Substitutions in a minibinder against rice expansin-like A4

The target is the expansin-like EG45 domain of expansin-like A4 from Oryza sativa subsp. japonica.

Target sequence: GGACGFGAAPMELNVAAVTADLFRHGHACGACYQLRCRDRRLCGEDGVKVVVADMAKQPEQEGEMNRTAGGSLQFRITEDAFAAMAKQGVSAHELTRQRTLEVDFRRIPCEYRES

Starting binder sequence: QPLSEKTEKQLDKINEQIRKLGKKHGIKLKEENPGGPLIFYYKKLVKYPEIKKLIEKLMKLIEEHSFWPRAKSKFKIIIN

All structures and binding outcomes here are computed predictions, and none has been checked by experiment.

1. The starting binder is the first reference. Its Trp68 lies against target Gln34, Arg36 and Asp104 to Arg106, its Phe75 touches target Gln74 and Phe105, and its Ile77 fills a hydrophobic pocket around target Phe82, Met85 and Val103. Is combining Trp68→Pro, Phe75→Met and Ile77→Glu harmful or helpful? Harmful, the prediction says. The binder shifts, Pro68 makes only a backbone hydrogen bond to target Arg36, and Met75 and Glu77 find no lasting partner. Losing a broad ring and offering a charge to a nonpolar pocket are both plausible causes.

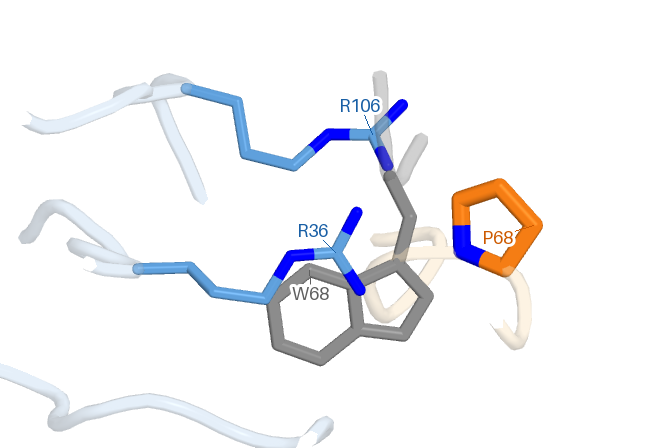
Trp68→Pro near target Arg36 and Arg106, with the old side chain gray, the new one orange and target residues blue. These views use one predicted model apiece and draw its polar contacts as dashes; the text counts only contacts that most of the models share.

2. Binder Gln1 pairs its backbone with target Phe105, and Val46, in helix 2, grazes target Tyr112. Do Gln1→Met and Val46→Tyr reduce binding to the target? Yes, they probably reduce predicted binding, so the reference stays. Met1 keeps the backbone bond, and Tyr46 rests on target Tyr112 while binder Met59 loses touch with it. The new ring may simply trade one contact for another.

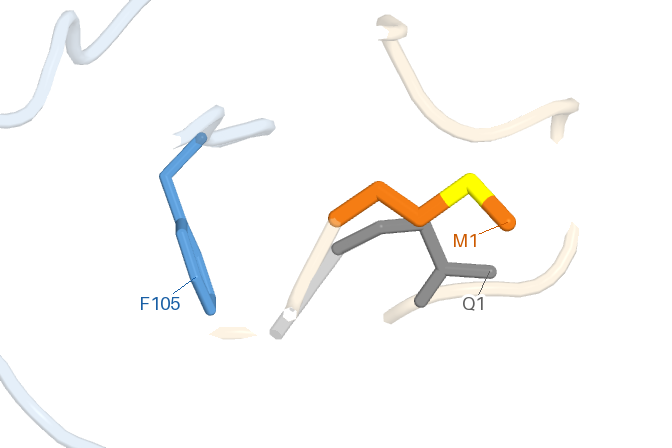
Gln1→Met beside target Phe105.

3. Binder loop residue Ile39 touches target Cys110, and strand residue Ile78 touches target Leu73 and Thr100. What is the net effect of Ile39→Gln with Ile78→Glu? No net effect on binding is predicted, and neither is kept. Gln39 meets target Tyr112, while Glu78 preserves the strand's backbone bonds and forms a salt bridge with target Arg76. That neighboring positive charge may explain why an acid is tolerated here.

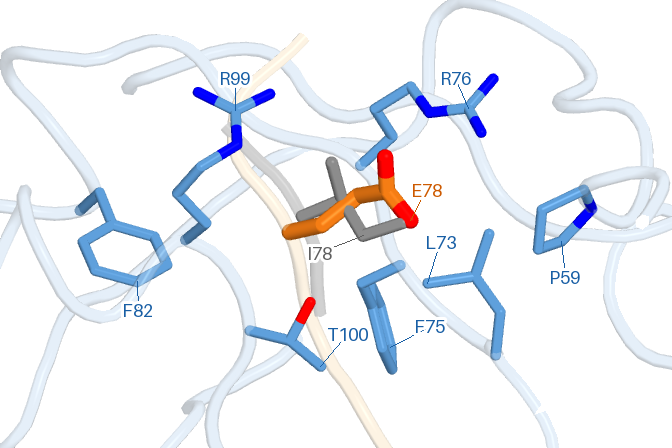
Ile78→Glu among target Leu73, Phe75, Arg76 and Thr100.

4. Binder Asn33 hydrogen-bonds to the backbone of target Cys4, Ile62 in helix 3 sits against target Arg107 to Pro109, and Trp68 covers the patch around target Arg36 and Arg106. Is combining Asn33→Phe, Ile62→Gln and Trp68→Gln harmful or helpful? Very harmful, by prediction. The mutant cannot be placed reliably on the target, so its contacts are unknown. Making two nonpolar contact residues polar may remove too much packing at once.

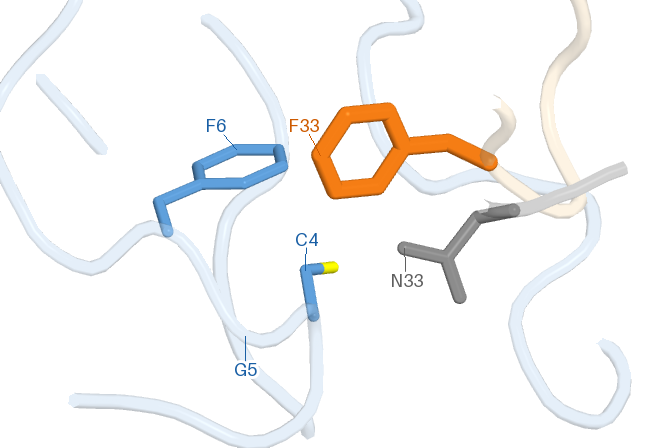
Asn33→Phe with target Cys4, Gly5 and Phe6.

5. Binder Glu8, in helix 1, forms salt bridges with target Arg24 and Arg107, Asn33 touches target Cys4, Gly26 and Cys29, and Trp68 spans the patch around target Arg36 and Arg106. Do Glu8→Trp, Asn33→Trp and Trp68→Asp reduce binding? Yes, they reduce modelled binding. The binder shifts, and although both new tryptophans find target surface, Asp68 reaches only target Phe105. Every mutant lacking Trp68 has fared worse, which suggests that its ring matters, though it is never changed alone.

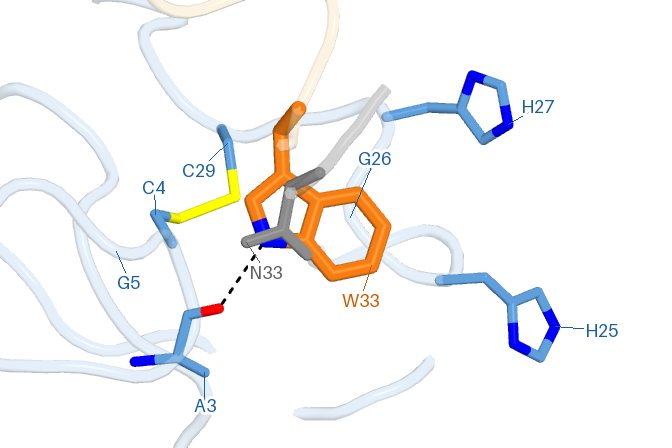
Asn33→Trp among target Ala3, Cys4, His25, Gly26 and Cys29.

6. Binder Pro2 touches target Phe105, Glu8 pairs with target Arg24 and Arg107, and Gly35 skims the target loop around His27. What is the net effect of Pro2→Trp, Glu8→Trp and Gly35→Gln? Computed binding is about the same, and the reference stands. Trp2 reaches target Leu73 as well, Trp8 leans on target Arg24 and Ala28, and Gln35 hydrogen-bonds to target His27 and Arg107. These gains may be offset by the loss of salt bridges and of other hydrogen bonds.

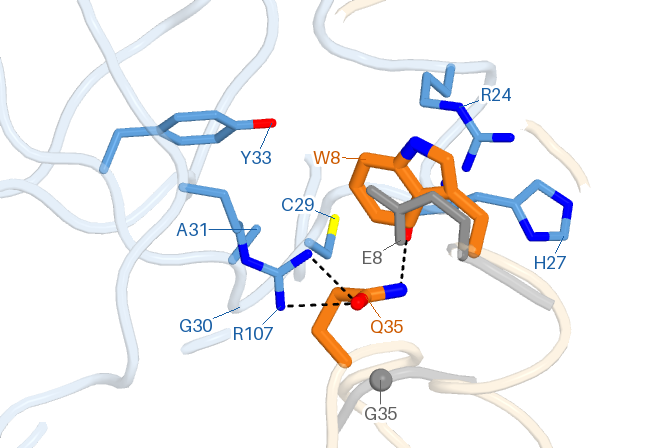
Gly35→Gln and Glu8→Trp with target Arg24, His27, Cys29 and Arg107.

7. Binder Pro34 touches target His27, Lys76 touches target Thr100, and Ile77 occupies the hydrophobic pocket. Is combining Pro34→Ser, Lys76→Val and Ile77→Leu harmful or helpful? Neither, as predicted, so none is retained. Ser34 hydrogen-bonds to target His27, Val76 maintains the strand pairing, and Leu77 settles against target Leu35, Met85 and Val103. The pocket seems to accept another aliphatic side chain of the same size.

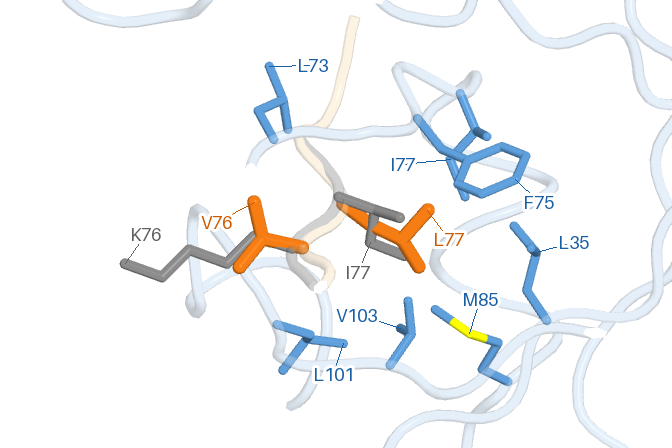
Ile77→Leu and Lys76→Val among target Leu35, Leu73, Met85, Leu101 and Val103.

8. Binder Phe75 touches target Gln74 and Phe105, Lys76 touches target Thr100, and Ile79 rests on target Glu79, Phe82 and Thr96. Do Phe75→Leu, Lys76→Glu and Ile79→Asp reduce binding? No, predicted binding holds, though the reference is not replaced. The binder shifts so that Leu75 enters the pocket Ile77 had filled, Glu76 pairs with target Arg76, and Asp79 hardly reaches the target. The strand appears to slide by two residues, which may compensate by keeping the pocket filled.

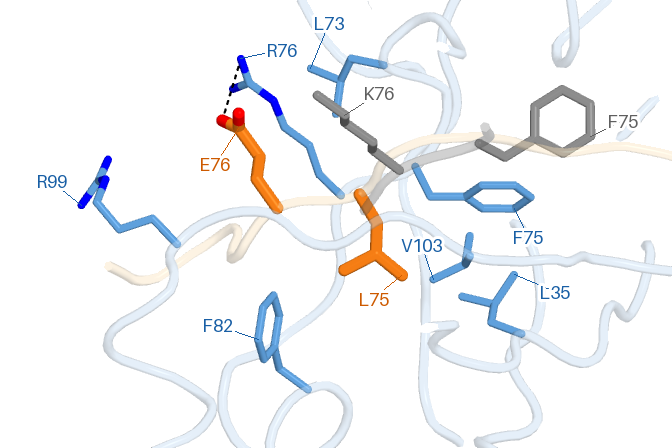
Lys76→Glu and Phe75→Leu with target Leu35, Arg76, Phe82 and Val103.

9. In a binder loop, Gly36 brushes target Phe6, Gly26, Cys29 and Gly30, while Phe40 lies on target Phe6 and Pro10. What is the net effect of Gly36→Pro with Phe40→Gln? A net gain in predicted binding, and this mutant becomes the reference. Pro36 sits against target Gly30, and Gln40 retains the contact with target Phe6. Proline may steady the loop in a useful shape, but the two substitutions are not tested separately.

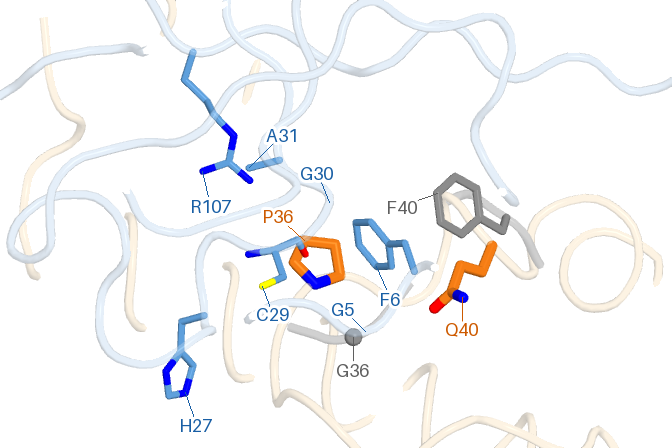
Gly36→Pro and Phe40→Gln near target Phe6, Cys29 and Gly30.

10. In the loop before the binder's strand, Arg70 and Lys72 have no consistent partner, while Phe75 touches target Phe105 and pairs its backbone with target Val103. Is combining Arg70→Lys, Lys72→Pro and Phe75→Ala harmful or helpful? Slightly helpful in the prediction, and all three join the reference. Lys70 stays free, Pro72 meets target Arg38, and Ala75 keeps both earlier contacts. Binder Ser73 gains hydrogen bonds with target Val103 and Asp104, perhaps because a stiffer, less bulky loop lies closer.

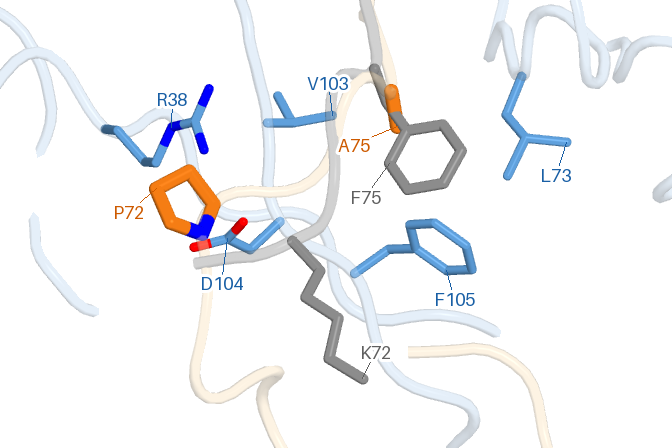
Phe75→Ala and Lys72→Pro beside target Arg38, Val103, Asp104 and Phe105.

11. Binder Gln1 bonds through its backbone to target Phe105, and loop residue Phe67 just reaches target Phe105 and Arg106. Do Gln1→Asn and Phe67→Arg reduce binding? No, binding is expected to hold, and the reference is unchanged. Asn1 has no stable contact, and Arg67 only grazes target Arg106. Both positions seem peripheral to the interface.

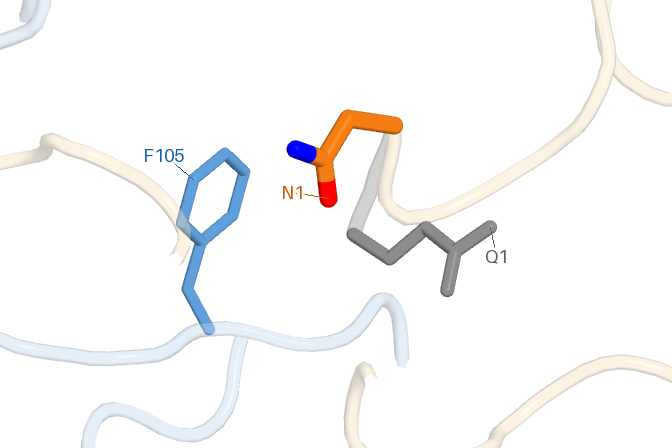
Gln1→Asn near target Phe105.

12. Binder Gln1 has its backbone bond to target Phe105, and Met59, in helix 3, touches target Pro109. What is the net effect of Gln1→Asn with Met59→Asp? Essentially none on computed binding, so the mutant is set aside. Asn1 makes only glancing contacts, while Asp59 still meets target Pro109. The long nonpolar side chain of methionine apparently contributes little here.

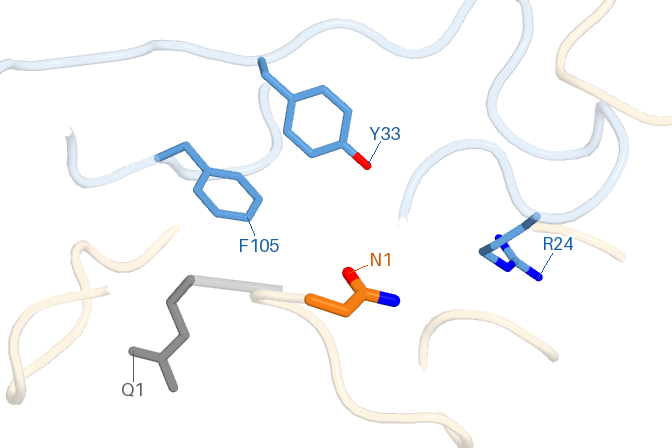
Gln1→Asn with target Arg24, Tyr33 and Phe105.

13. Binder Ile62 fits against target Arg107 to Pro109, and Ile78 against target Gln74, Arg76 and Thr100. Is pairing Ile62→Tyr with Ile78→Trp harmful or helpful? Harmful, according to the prediction. Tyr62 hydrogen-bonds to target Arg107 and Trp78 spreads as far as target Pro59, while binder Glu8 and Asp12 lose their salt bridges to target Arg24. The larger rings may disturb the overall fit despite touching more of the target.

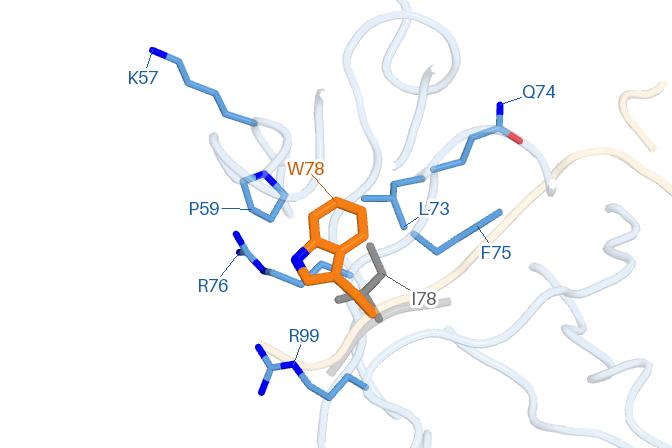
Ile78→Trp among target Pro59, Leu73, Gln74, Phe75 and Arg76.

14. Binder Pro36 rests on target Gly30, and Ser73 hydrogen-bonds with target Arg38, Val103 and Asp104. Do Pro36→Val and Ser73→Val reduce binding? Yes, they are predicted to reduce it. Val36 loses steady contact, and Val73 keeps only the backbone bond to target Arg38. Valine lacks the hydroxyl that serine offers to the target backbone, a likely cost, although the change at position 36 may also contribute.

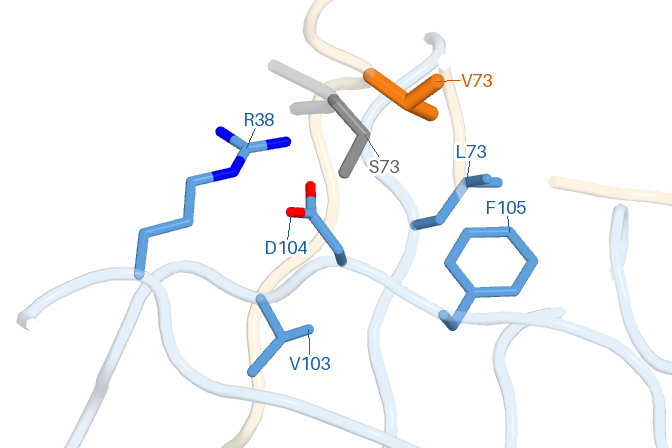
Ser73→Val beside target Arg38, Val103 and Asp104.

15. Binder Asn33, Pro36 and Gln40 touch target Cys29, Gly30 and Phe6, respectively. What is the net effect of Asn33→Met, Pro36→Lys and Gln40→Leu? No net effect on modelled binding, and the reference remains. Met33 lies against target Cys4, Gly26 and Cys29, Lys36 against target Phe6, and Leu40 against target Phe6 and Pro10. Proline is apparently not essential at position 36, perhaps because new packing along the loop makes up for it.

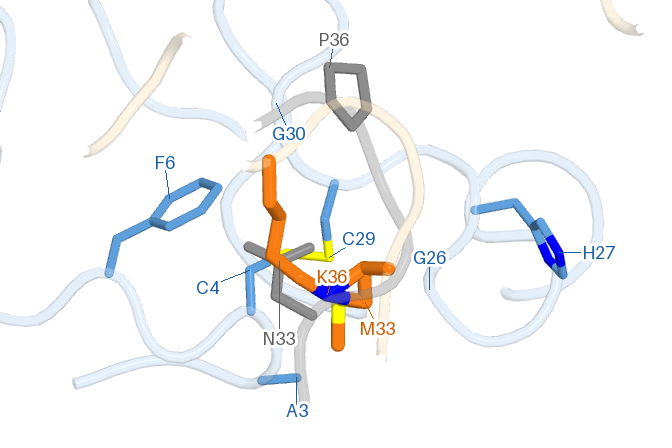
Asn33→Met and Pro36→Lys with target Cys4, Phe6, Gly26 and Cys29.

16. Binder Glu8 pairs with target Arg24 and Arg107, Ile62 lies on target Arg107 to Pro109, and Pro69 touches target Asp104. Is combining Glu8→Asp, Ile62→Trp and Pro69→Leu harmful or helpful? Severely harmful, by prediction. No trustworthy arrangement of the complex emerges, so contacts cannot explain the loss. Position 62 is a reasonable suspect, since glutamine, tyrosine and tryptophan there all appear in poorer mutants.

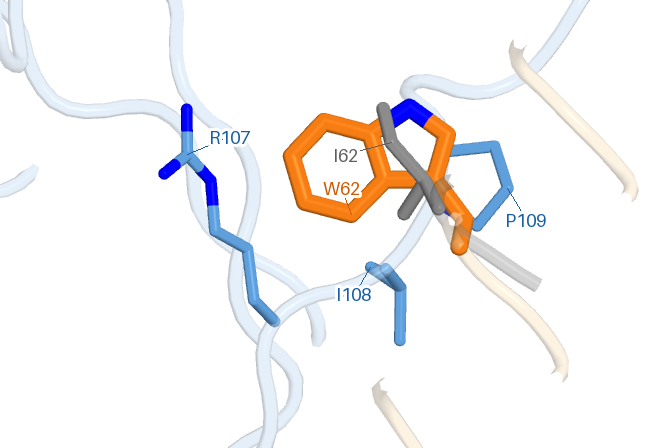
Ile62→Trp with target Arg107, Ile108 and Pro109.

17. Binder Gln1 pairs its backbone with target Phe105, whereas Glu31 in a loop and Leu58 in helix 3 have no regular target contact. Do Gln1→Asn, Glu31→Asn and Leu58→His reduce binding? No, they increase predicted binding, and this mutant becomes the reference. Asn1 keeps the backbone bond, Asn31 remains free, and His58 lightly brushes target Arg107. The contacts do not explain the gain, and Gln1→Asn brings no evident benefit in mutants 11 and 12.

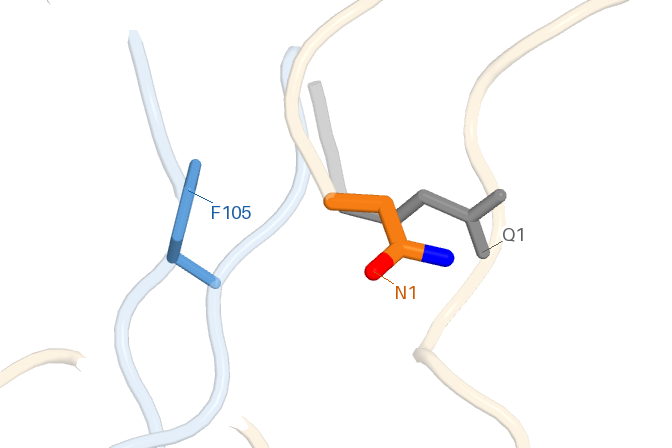
Gln1→Asn beside target Phe105.

18. Binder Leu3 touches target Arg107, Pro69 touches target Asp104, and Ile77 sits in the hydrophobic pocket while pairing its backbone with target Leu101. What is the net effect of Leu3→Asp, Pro69→Glu and Ile77→Phe? A slight net loss in predicted binding. Asp3 comes away, Glu69 bonds to target Phe105, and Phe77 moves to target Glu79, Phe82, Thr96 and Arg99, giving up its backbone bond. The ring may be too bulky for a pocket that accepts isoleucine and leucine.

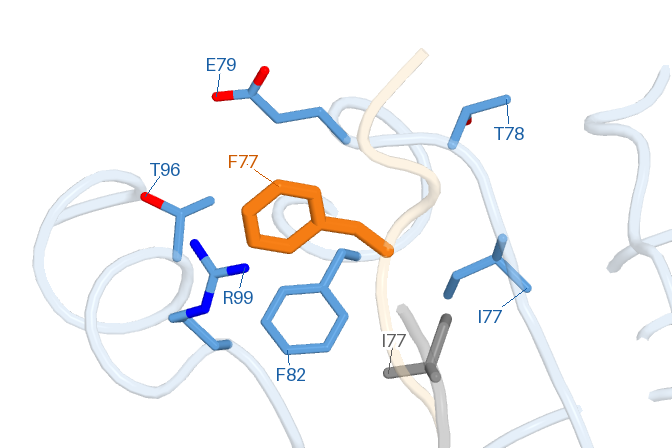
Ile77→Phe among target Glu79, Phe82, Thr96 and Arg99.

19. Binder Gly35 pairs its backbone with target Gly26, Ala75 touches target Phe105, and Ile78 touches target Gln74, Arg76 and Thr100. Is combining Gly35→Glu, Ala75→Tyr and Ile78→Phe harmful or helpful? Harmful in the prediction, so the reference stays. Glu35 trades its backbone bond for contact with target Phe6, and binder Asn33 lets go of target Cys4 and Cys29. Tyr75 and Phe78 preserve their backbone pairing, so the cost may lie in the rearranged loop, though the added bulk could share the blame.

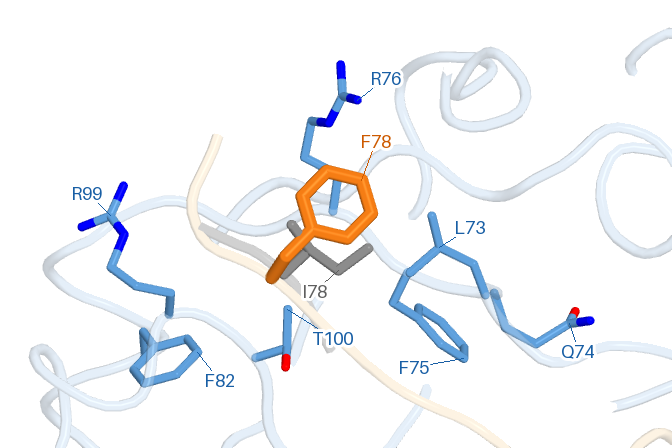
Ile78→Phe among target Leu73, Gln74, Arg76 and Thr100.

The best design overall is mutant 17, which is predicted to bind far better than the starting binder and has a confidently modelled interface. It carries Gly36→Pro and Phe40→Gln from mutant 9, Arg70→Lys, Lys72→Pro and Phe75→Ala from mutant 10, and its own Gln1→Asn, Glu31→Asn and Leu58→His.

Final binder sequence: NPLSEKTEKQLDKINEQIRKLGKKHGIKLKNENPGPPLIQYYKKLVKYPEIKKLIEKHMKLIEEHSFWPKAPSKAKIIIN

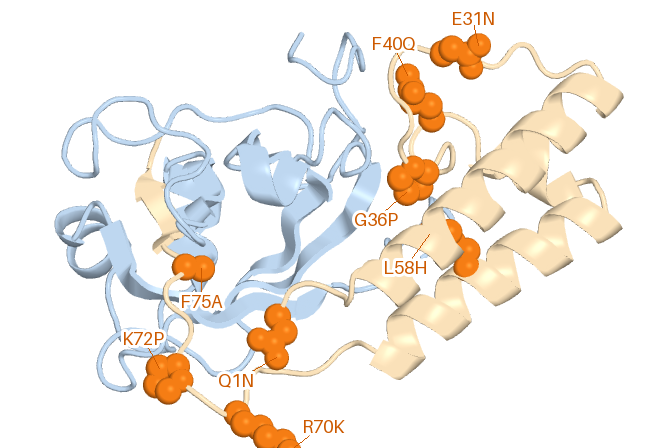
The whole final complex, with the target pale blue, the binder pale orange and the side chains that differ from the start as orange spheres.

Because every mutant combines substitutions, what this target wants at any one position is an inference. The predictions favor a binder strand, around positions 76 to 79, that pairs with the target backbone and puts isoleucine or leucine at position 77 into the pocket lined by target Leu35, Phe82, Met85 and Val103. They also favor tryptophan at binder position 68, across target Arg36 and Arg106, and isoleucine at binder position 62, against target Arg107 to Pro109.

In the binder's loops, the predictions favor Pro36 with Gln40, although that loop accepts alternatives, and more mildly Pro72 with a small Ala75, flanking a hydrogen-bonding Ser73. Binder positions 59 and 67 appear tolerant, and position 78 accepts glutamate beside target Arg76. The salt bridges from binder Glu8 and Asp12 to target Arg24 are present in the best design, but some mutants lose them with no net predicted cost.

The binder substitutions to avoid, on these predictions, are those that remove Trp68 or the Ser73 hydroxyl, put a polar or aromatic side chain at 62, put an acid or an aromatic ring at 77, or put a large ring at 78. Extra contacts from a bigger side chain are not in themselves a sign of better predicted binding.